# Fitting a minibinder to the helices of a YlxR family protein

The site on this YlxR family protein, from an unclassified Eggerthella, mixes oily side chains with acidic and other polar ones. A binder must cover the nonpolar surface without stripping water from charged groups and leaving them unpaired.

Target sequence, possibly one domain of the protein: MEKRTKQRTCIECRKACQKGELIRIVRTPDGQVEYDPSGKANGRGAYLCSLACLEKALQTHKLDKALRMKVNEEDNERIAQEVMSAVLD

Starting binder, 68 residues: LRIRMAEDKRNRRPALAIIRDGRAYVYLNGRRLTRREVLELRDELSPAILAMLLEAFAESGEEEEEEQ

Predicted starting complex, target first:
Amino acid sequence: MEKRTKQRTCIECRKACQKGELIRIVRTPDGQVEYDPSGKANGRGAYLCSLACLEKALQTHKLDKALRMKVNEEDNERIAQEVMSAVLD
Amino acid sequence: LRIRMAEDKRNRRPALAIIRDGRAYVYLNGRRLTRREVLELRDELSPAILAMLLEAFAESGEEEEEEQ
């Protein structure tokens, strides 16, 4: 039995869910922001419980606070595209 | 800049609409779609998702570019 997921709080709605059920956005050590579908990427993570919460967080710039970096509009667009692509299979 | 993301309630398909520089970038299931392609899928999309995607094209002013 492996502990691959822990509970994390969605930065938008504040619900606690298992990490495997959440969308993880990570600030890598190199200072890039990206979607982390594996949960294995090193870096500060921010979690969203749904696409609706991710949308609101992107539009209100909540990732900036959560990741302690400026997340510009180009980053927001890339994150949205990465999440859509990965979530679909 | 506007970004809208939702899951289709009928089949849980993720939909993404991005409006950038007066252009709409609309994706369904990870595929970029034109306005015409979105309309062709109207029977497969929930009304809320269909409206969201079409609003992106209307707000961008690209309602006619899907003809390419």
């Amino acid at each position: 039995m492996e502990k691959r997921t822990k509970q994390r709080t969605c930065i938008e709605c504040r619900k606690a869910c298992q990490k495997g059920e959440l969308i993880r956005i990570v600030r890598t050590p190199d200072g890039q922001v990206e979607y982390d579908p594996s949960g294995k990427a090193n870096g500060r993570g921010a979690y969203l419980c749904s696409l609706a919460c991710l949308e609101k967080a992107l539009q209100t710039h909540k990732l900036d606070k959560a990741l302690r970096m400026k997340v510009n509009e180009e980053d927001n667009e890339r994150i949205a595209q990465e999440v859509m692509s990965a979530v679909l299979d | 800049l506007r970004i809208r993301m939702a899951e289709d309630k009928r089949n849980r398909r993720p939909a993404l609409a991005i409006i950038r520089d007066g252009r709409a970038y609309v994706y369904l299931n990870g595929r970029r779609l034109t306005r015409r392609e979105v309309l062709e899928l109207r029977d497969e999309l929930s009304p809320a998702i269909l409206a969201m995607l079409l609003e992106a094209f209307a707000e961008s002013g690209e309602e006619e570019e899907e003809e390419q």

Nothing here is measured in a lab: both the structures and the effects of substitutions are computed predictions. Each trial modifies the best design so far and is compared with it, and only improvements are carried forward.

## The binder's N-terminus and first strand

Trial 1. Binder L1, in the opening loop, only grazes target E73 and E77. If you try L1->F, what outcome for binding do you anticipate?

Prediction: Essentially no change, so leucine stays. F1 rests against target E73 and N76 and makes a backbone hydrogen bond to Q59, while binder I3 loses contact with N76. The gains and the loss may cancel.

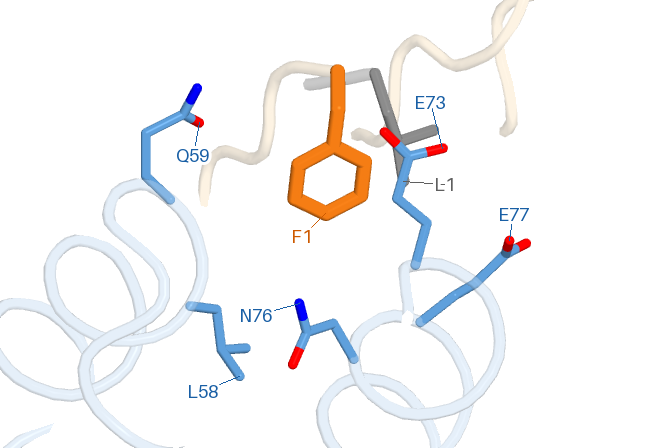
L1->F near target L58, Q59, E73, N76 and E77, with the old side chain gray, the new one orange and target residues blue. Only one of the repeated predictions is pictured each time, with dashes for its possible hydrogen bonds; the description keeps to bonds found in a majority of the models.

Trial 2. Binder I3, on the first strand, lies against target L58, N76 and E77, and its backbone hydrogen-bonds to Q59. Is I3->N expected to increase affinity?

Prediction: No, a decrease is expected. The variant cannot be placed reliably, so its contacts are unknown. A polar amide is probably a poor replacement for hydrocarbon beside target L58.

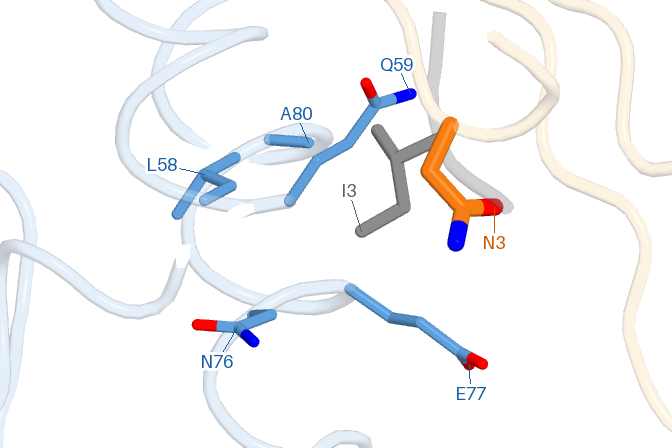
I3->N overlaid on the earlier pose, near target L58, Q59, N76 and E77.

Trial 3. Binder M5 nestles among target L51, L54, E55, A80, V83 and M84, with a backbone hydrogen bond to E55. What verdict would you give M5->Y?

Prediction: Unfavorable; modelled binding goes down, and no dependable complex emerges. A rigid ring tipped with a hydroxyl may not fit the largely nonpolar hollow that flexible methionine occupies.

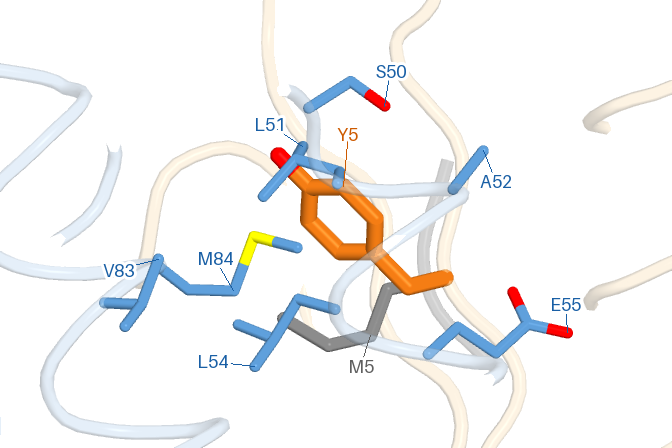
M5->Y overlaid on the earlier pose, among target L51, L54, E55, V83 and M84.

Trial 4. Beside binder M5 in its hollow, A6 lightly brushes target L51 and M84. Would the binder bind better or worse after M5->E with A6->V?

Prediction: Worse, apparently, and its placement is uncertain. Burying a carboxylate among nonpolar residues and near target E55 is a likely cost, though the valine's effect cannot be separated.

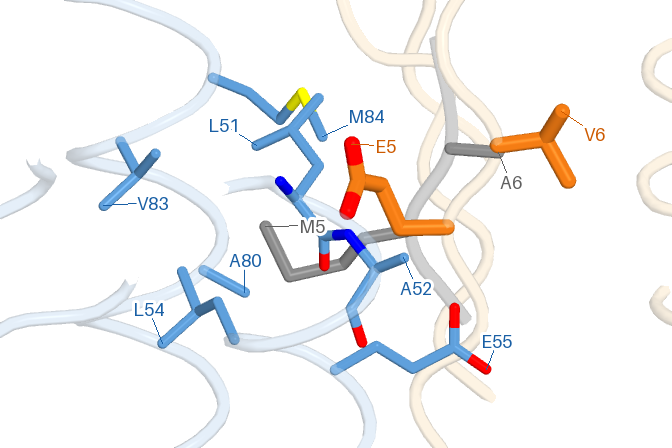
M5->E and A6->V overlaid on the earlier pose, near target L51, L54, E55 and M84.

Trial 5. Binder N29, in a loop, touches target L88. If you pair N29->Q with M5->E in the hollow, what do you anticipate?

Prediction: A decline, again without trustworthy contacts. Glutamate at position 5 is common to this trial and the previous one, which casts suspicion on it without isolating it.

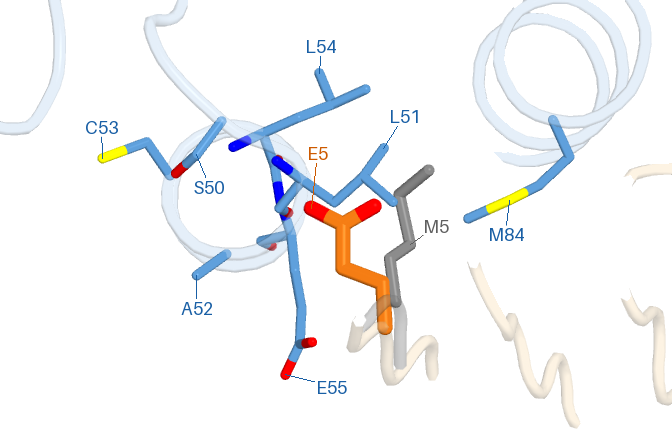
M5->E overlaid on the earlier pose, near target L51, L54, E55 and M84.

## Across the binder's sheet

Trial 6. Neither binder Y25, on the third strand, nor S60, in the second helix, holds a steady contact with the target. Is Y25->R with S60->A expected to increase affinity?

Prediction: Yes, a large increase is expected, and both substitutions are kept. R25 forms a salt bridge with target E77, which binder R20 already pairs with in the starting design, while A60 makes no lasting contact. The added charge pairing is the likelier explanation, but alanine may also stabilize its helix, and neither is tested alone.

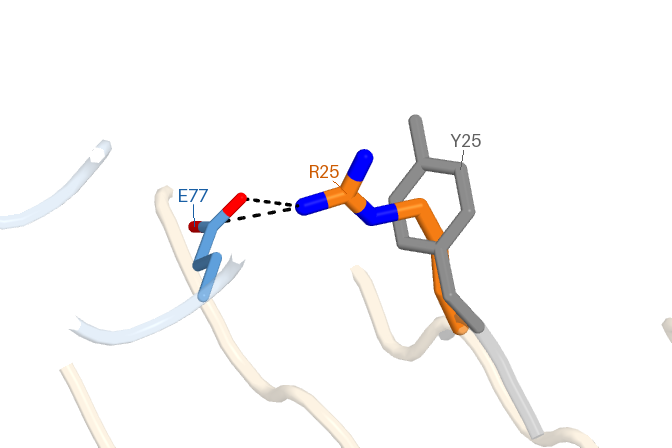
Y25->R beside target E77.

Trial 7. Binder I3 now sits against target L58, N76 and A80, and A15, on the second strand, just reaches target M84. What is your verdict on I3->K with A15->I?

Prediction: Strongly unfavorable; computed binding drops steeply, leaving no reliable pose. As with asparagine, a polar end at position 3 may suit that patch poorly, although added bulk at position 15 could contribute.

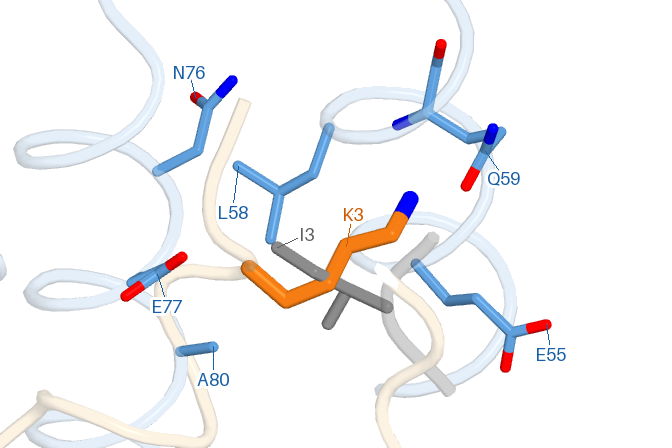
I3->K overlaid on the earlier pose, near target L58, N76, E77 and A80.

Trial 8. Binder A6 and A15 both skim target M84, and A6 also skims L51. Would binding be better or worse after A6->L with A15->S?

Prediction: Much worse, with no convincing placement. Such marginal contacts do not explain the size of the drop. The substitutions might disturb the binder's own packing.

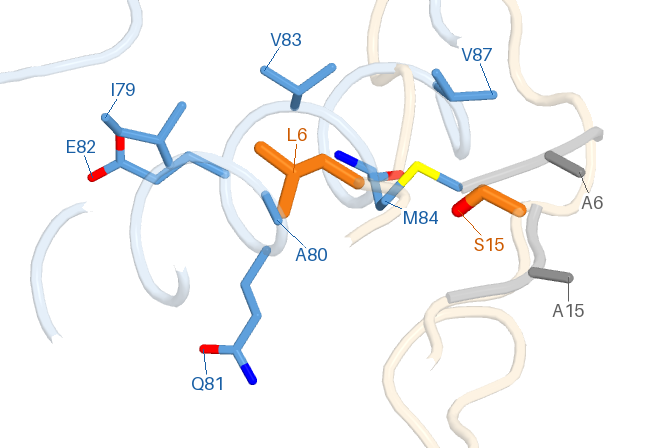
A6->L and A15->S overlaid on the earlier pose, near target A80, V83, M84 and V87.

## The two ends of the interface

Trial 9. Binder P14, on the second strand, leans on target M84, V87 and L88, while E64, in the tail, has no stable contact. If you try P14->A with E64->A, what do you anticipate?

Prediction: An improvement, and both join the best design so far. A14 touches only target L88, but binder E7 now meets L51, and binder R12 lies against L88 and hydrogen-bonds to its backbone. Binder M5 loses contact with V83. Removing proline may let the strand settle differently, while removing a negative charge may ease repulsion from the acidic site. Either could be responsible.

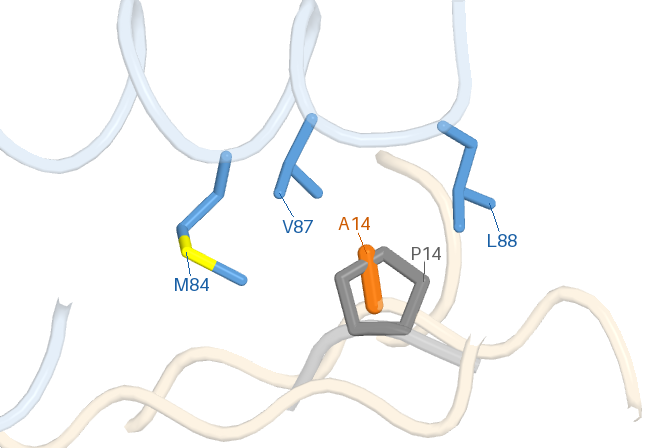
P14->A beside target M84, V87 and L88.

Trial 10. At the other end, binder L1 now rests on target E73 and E77. Is L1->A expected to increase affinity?

Prediction: Yes, an increase is expected, and alanine is kept. A1 touches target E73 and makes a backbone hydrogen bond to it, while binder I3 loses its backbone bond to Q59. Since phenylalanine brings no gain here, a small side chain may help by letting the main chain approach E73.

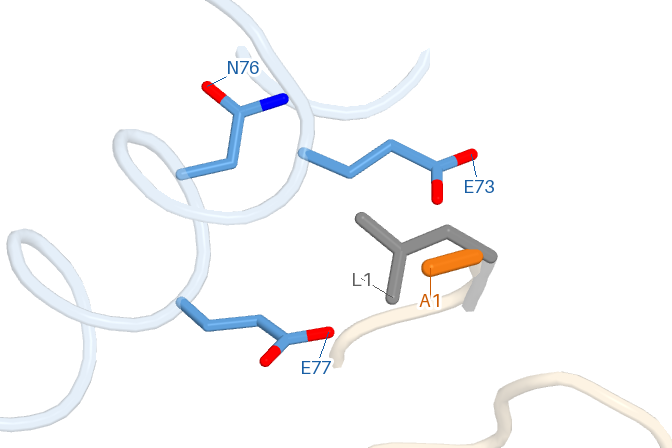
L1->A beside target E73, N76 and E77.

Trial 11. Binder K9 sits in a loop with no consistent target contact. What verdict would you give K9->Y?

Prediction: Neutral; modelled binding is flat, and lysine stays. Y9 reaches target L88, but this contact at the rim may add little because other binder residues already cover that leucine.

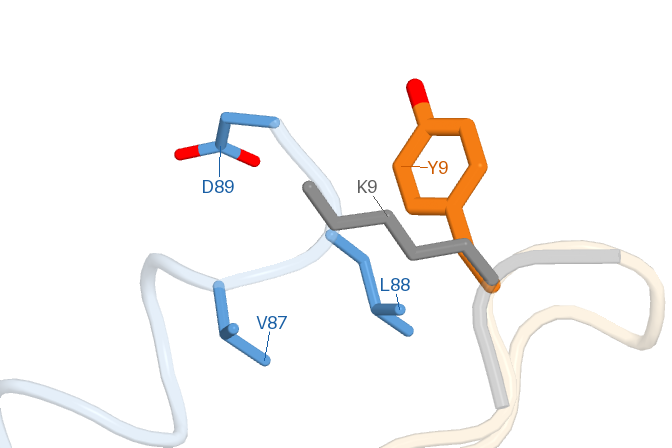
K9->Y near target V87, L88 and D89.

## The strands facing the target's helices

Trial 12. On the binder's second strand, R13 grazes target L88, and L16 covers target A80, Q81 and M84. Would binding be better or worse after R13->A with L16->V?

Prediction: Neither; it should be similar, and the pair is not kept. A13 still grazes L88, and V16 retains only M84. Binder E7 gains contact with target V87, and binder Y27 with Q81, perhaps offsetting valine's shorter reach.

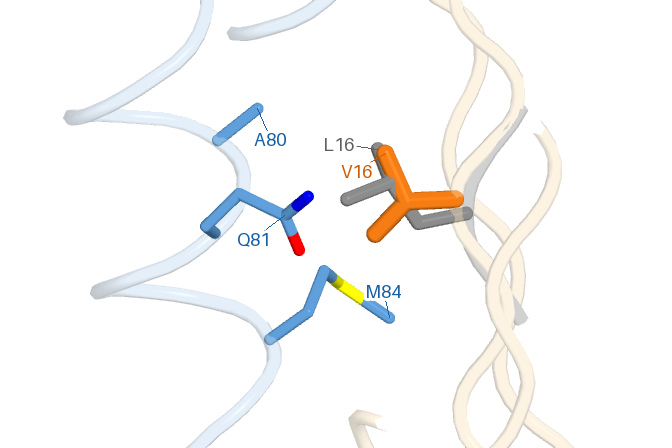
L16->V beside target A80, Q81 and M84.

Trial 13. Binder A14 lies against target L88. If you try A14->D, what do you anticipate?

Prediction: A steep decline. D14 touches target M84 as well as L88, and binder I3 regains its backbone hydrogen bond to Q59. The extra contact probably cannot repay the cost of drawing a carboxylate out of water and against nonpolar side chains. Aspartate is also a poor strand former.

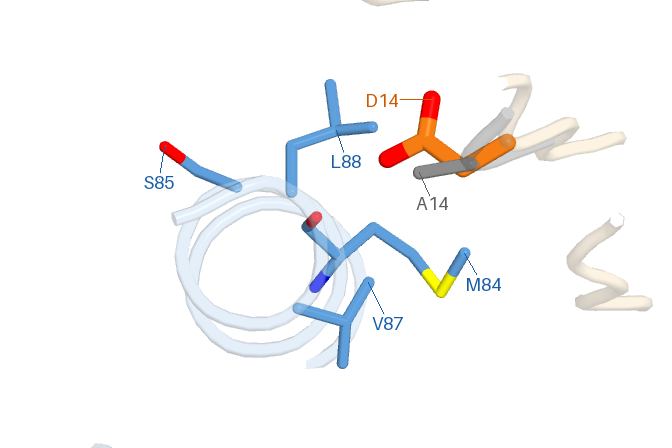
A14->D beside target M84, S85, V87 and L88.

Trial 14. Binder R4 lies along target E55 and forms a salt bridge with it, while binder A15 brushes target M84. Is R4->K with A15->M expected to increase affinity?

Prediction: No, a decrease is expected. K4 keeps the positive charge but scarcely meets E55, and M15 still only brushes M84. Lysine may lack the reach and hydrogen-bonding geometry for this salt bridge, though the methionine could share the blame.

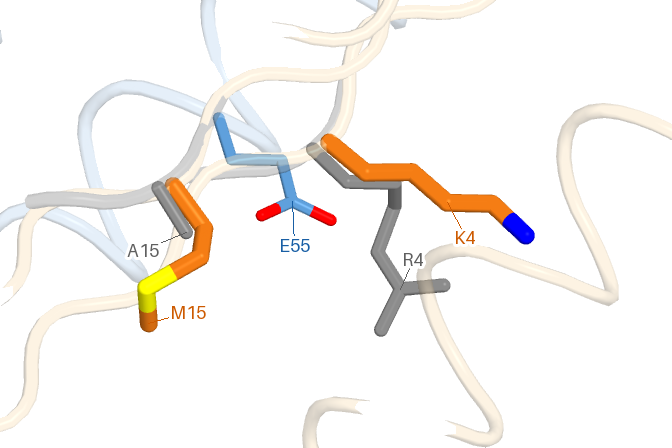
R4->K and A15->M, shown with target E55.

Trial 15. Binder M5 now contacts target L54, E55, A80 and M84, keeping its backbone bond to E55, and binder E7 rests on target L51. What is your verdict on M5->I with E7->K?

Prediction: Strongly unfavorable; computed binding falls sharply. I5 keeps the backbone bond and most neighbors, but trades target A80 for L51, and K7 touches L51 and V87. Binder R4 stops packing against E55, while I3 recovers its bond to Q59. Branched isoleucine may not reach across the hollow as methionine does, but the charge reversal could also matter.

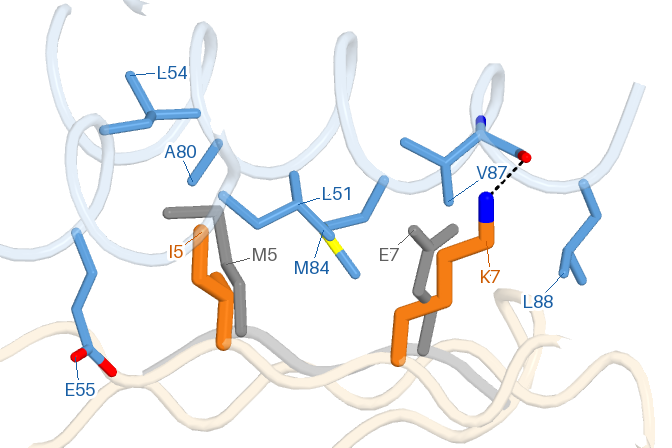
M5->I and E7->K among target L51, L54, E55, A80, M84 and V87.

Trial 16. Binder E7 touches target L51, and binder I18, on the second strand, presses against target E77. Would binding be better or worse after E7->A with I18->K?

Prediction: Far worse, with no credible pose to inspect. Lysine near E77 might seem attractive, but binder R20 and R25 already engage that acid. Crowded positive charges, lost isoleucine packing or a lost L51 contact could each contribute.

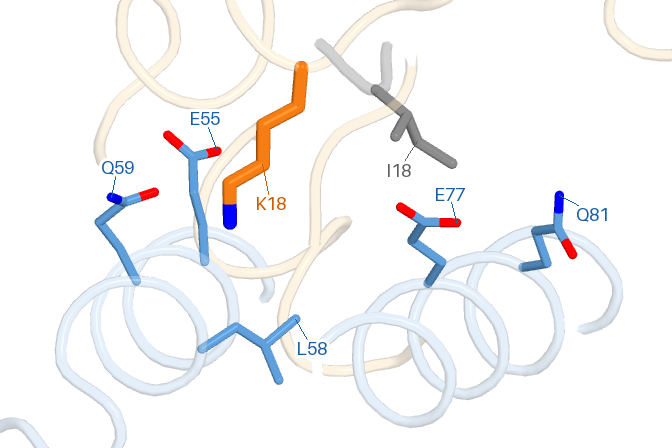
I18->K overlaid on the earlier pose, near target L58, E77 and Q81.

## The whole interface

The best design overall comes from trial 10 and carries L1->A, P14->A, Y25->R, S60->A and E64->A. It is predicted to bind far better than the start, with a confidently modelled interface.

Final binder: ARIRMAEDKRNRRAALAIIRDGRARVYLNGRRLTRREVLELRDELSPAILAMLLEAFAEAGEEAEEEQ

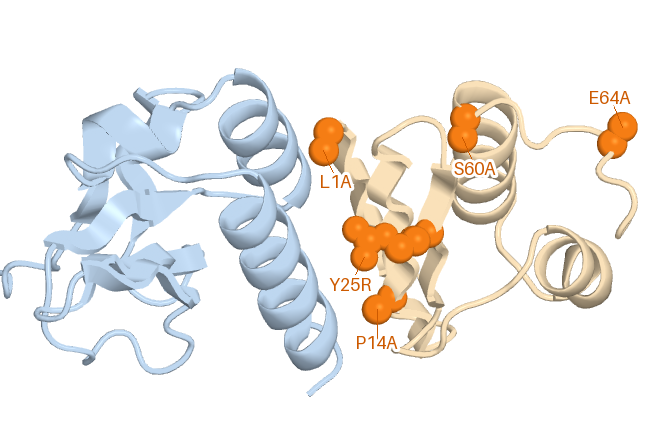
The final complex, with the target pale blue, the binder pale orange and side chains that differ from the start as orange spheres.

The predictions favor a nonpolar center on the binder's first strand: isoleucine at position 3, against target N76, E77 and A80, and flexible methionine at position 5, between target L54, A80 and M84. Binder L16 and I18 extend this surface, and valine at 16 is tolerated alongside R13->A.

Around that center, they favor arginines facing the target's acids, with binder R4 at E55 and binder R20 and R25 at E77. The ends appear to suit small residues: alanine at position 1, whose backbone bonds to target E73, and alanine at 14, which joins binder R12 and N29 against target L88.

The predictions argue most directly against asparagine at binder position 3, tyrosine at 5 and aspartate at 14. They also discourage charges at 3, 5 and 18, lysine at 4, isoleucine at 5, and replacing A6, E7 or A15, although that evidence comes only from paired substitutions. Added contact alone does not ensure a predicted gain; the side chain's chemistry has to suit the surface it covers.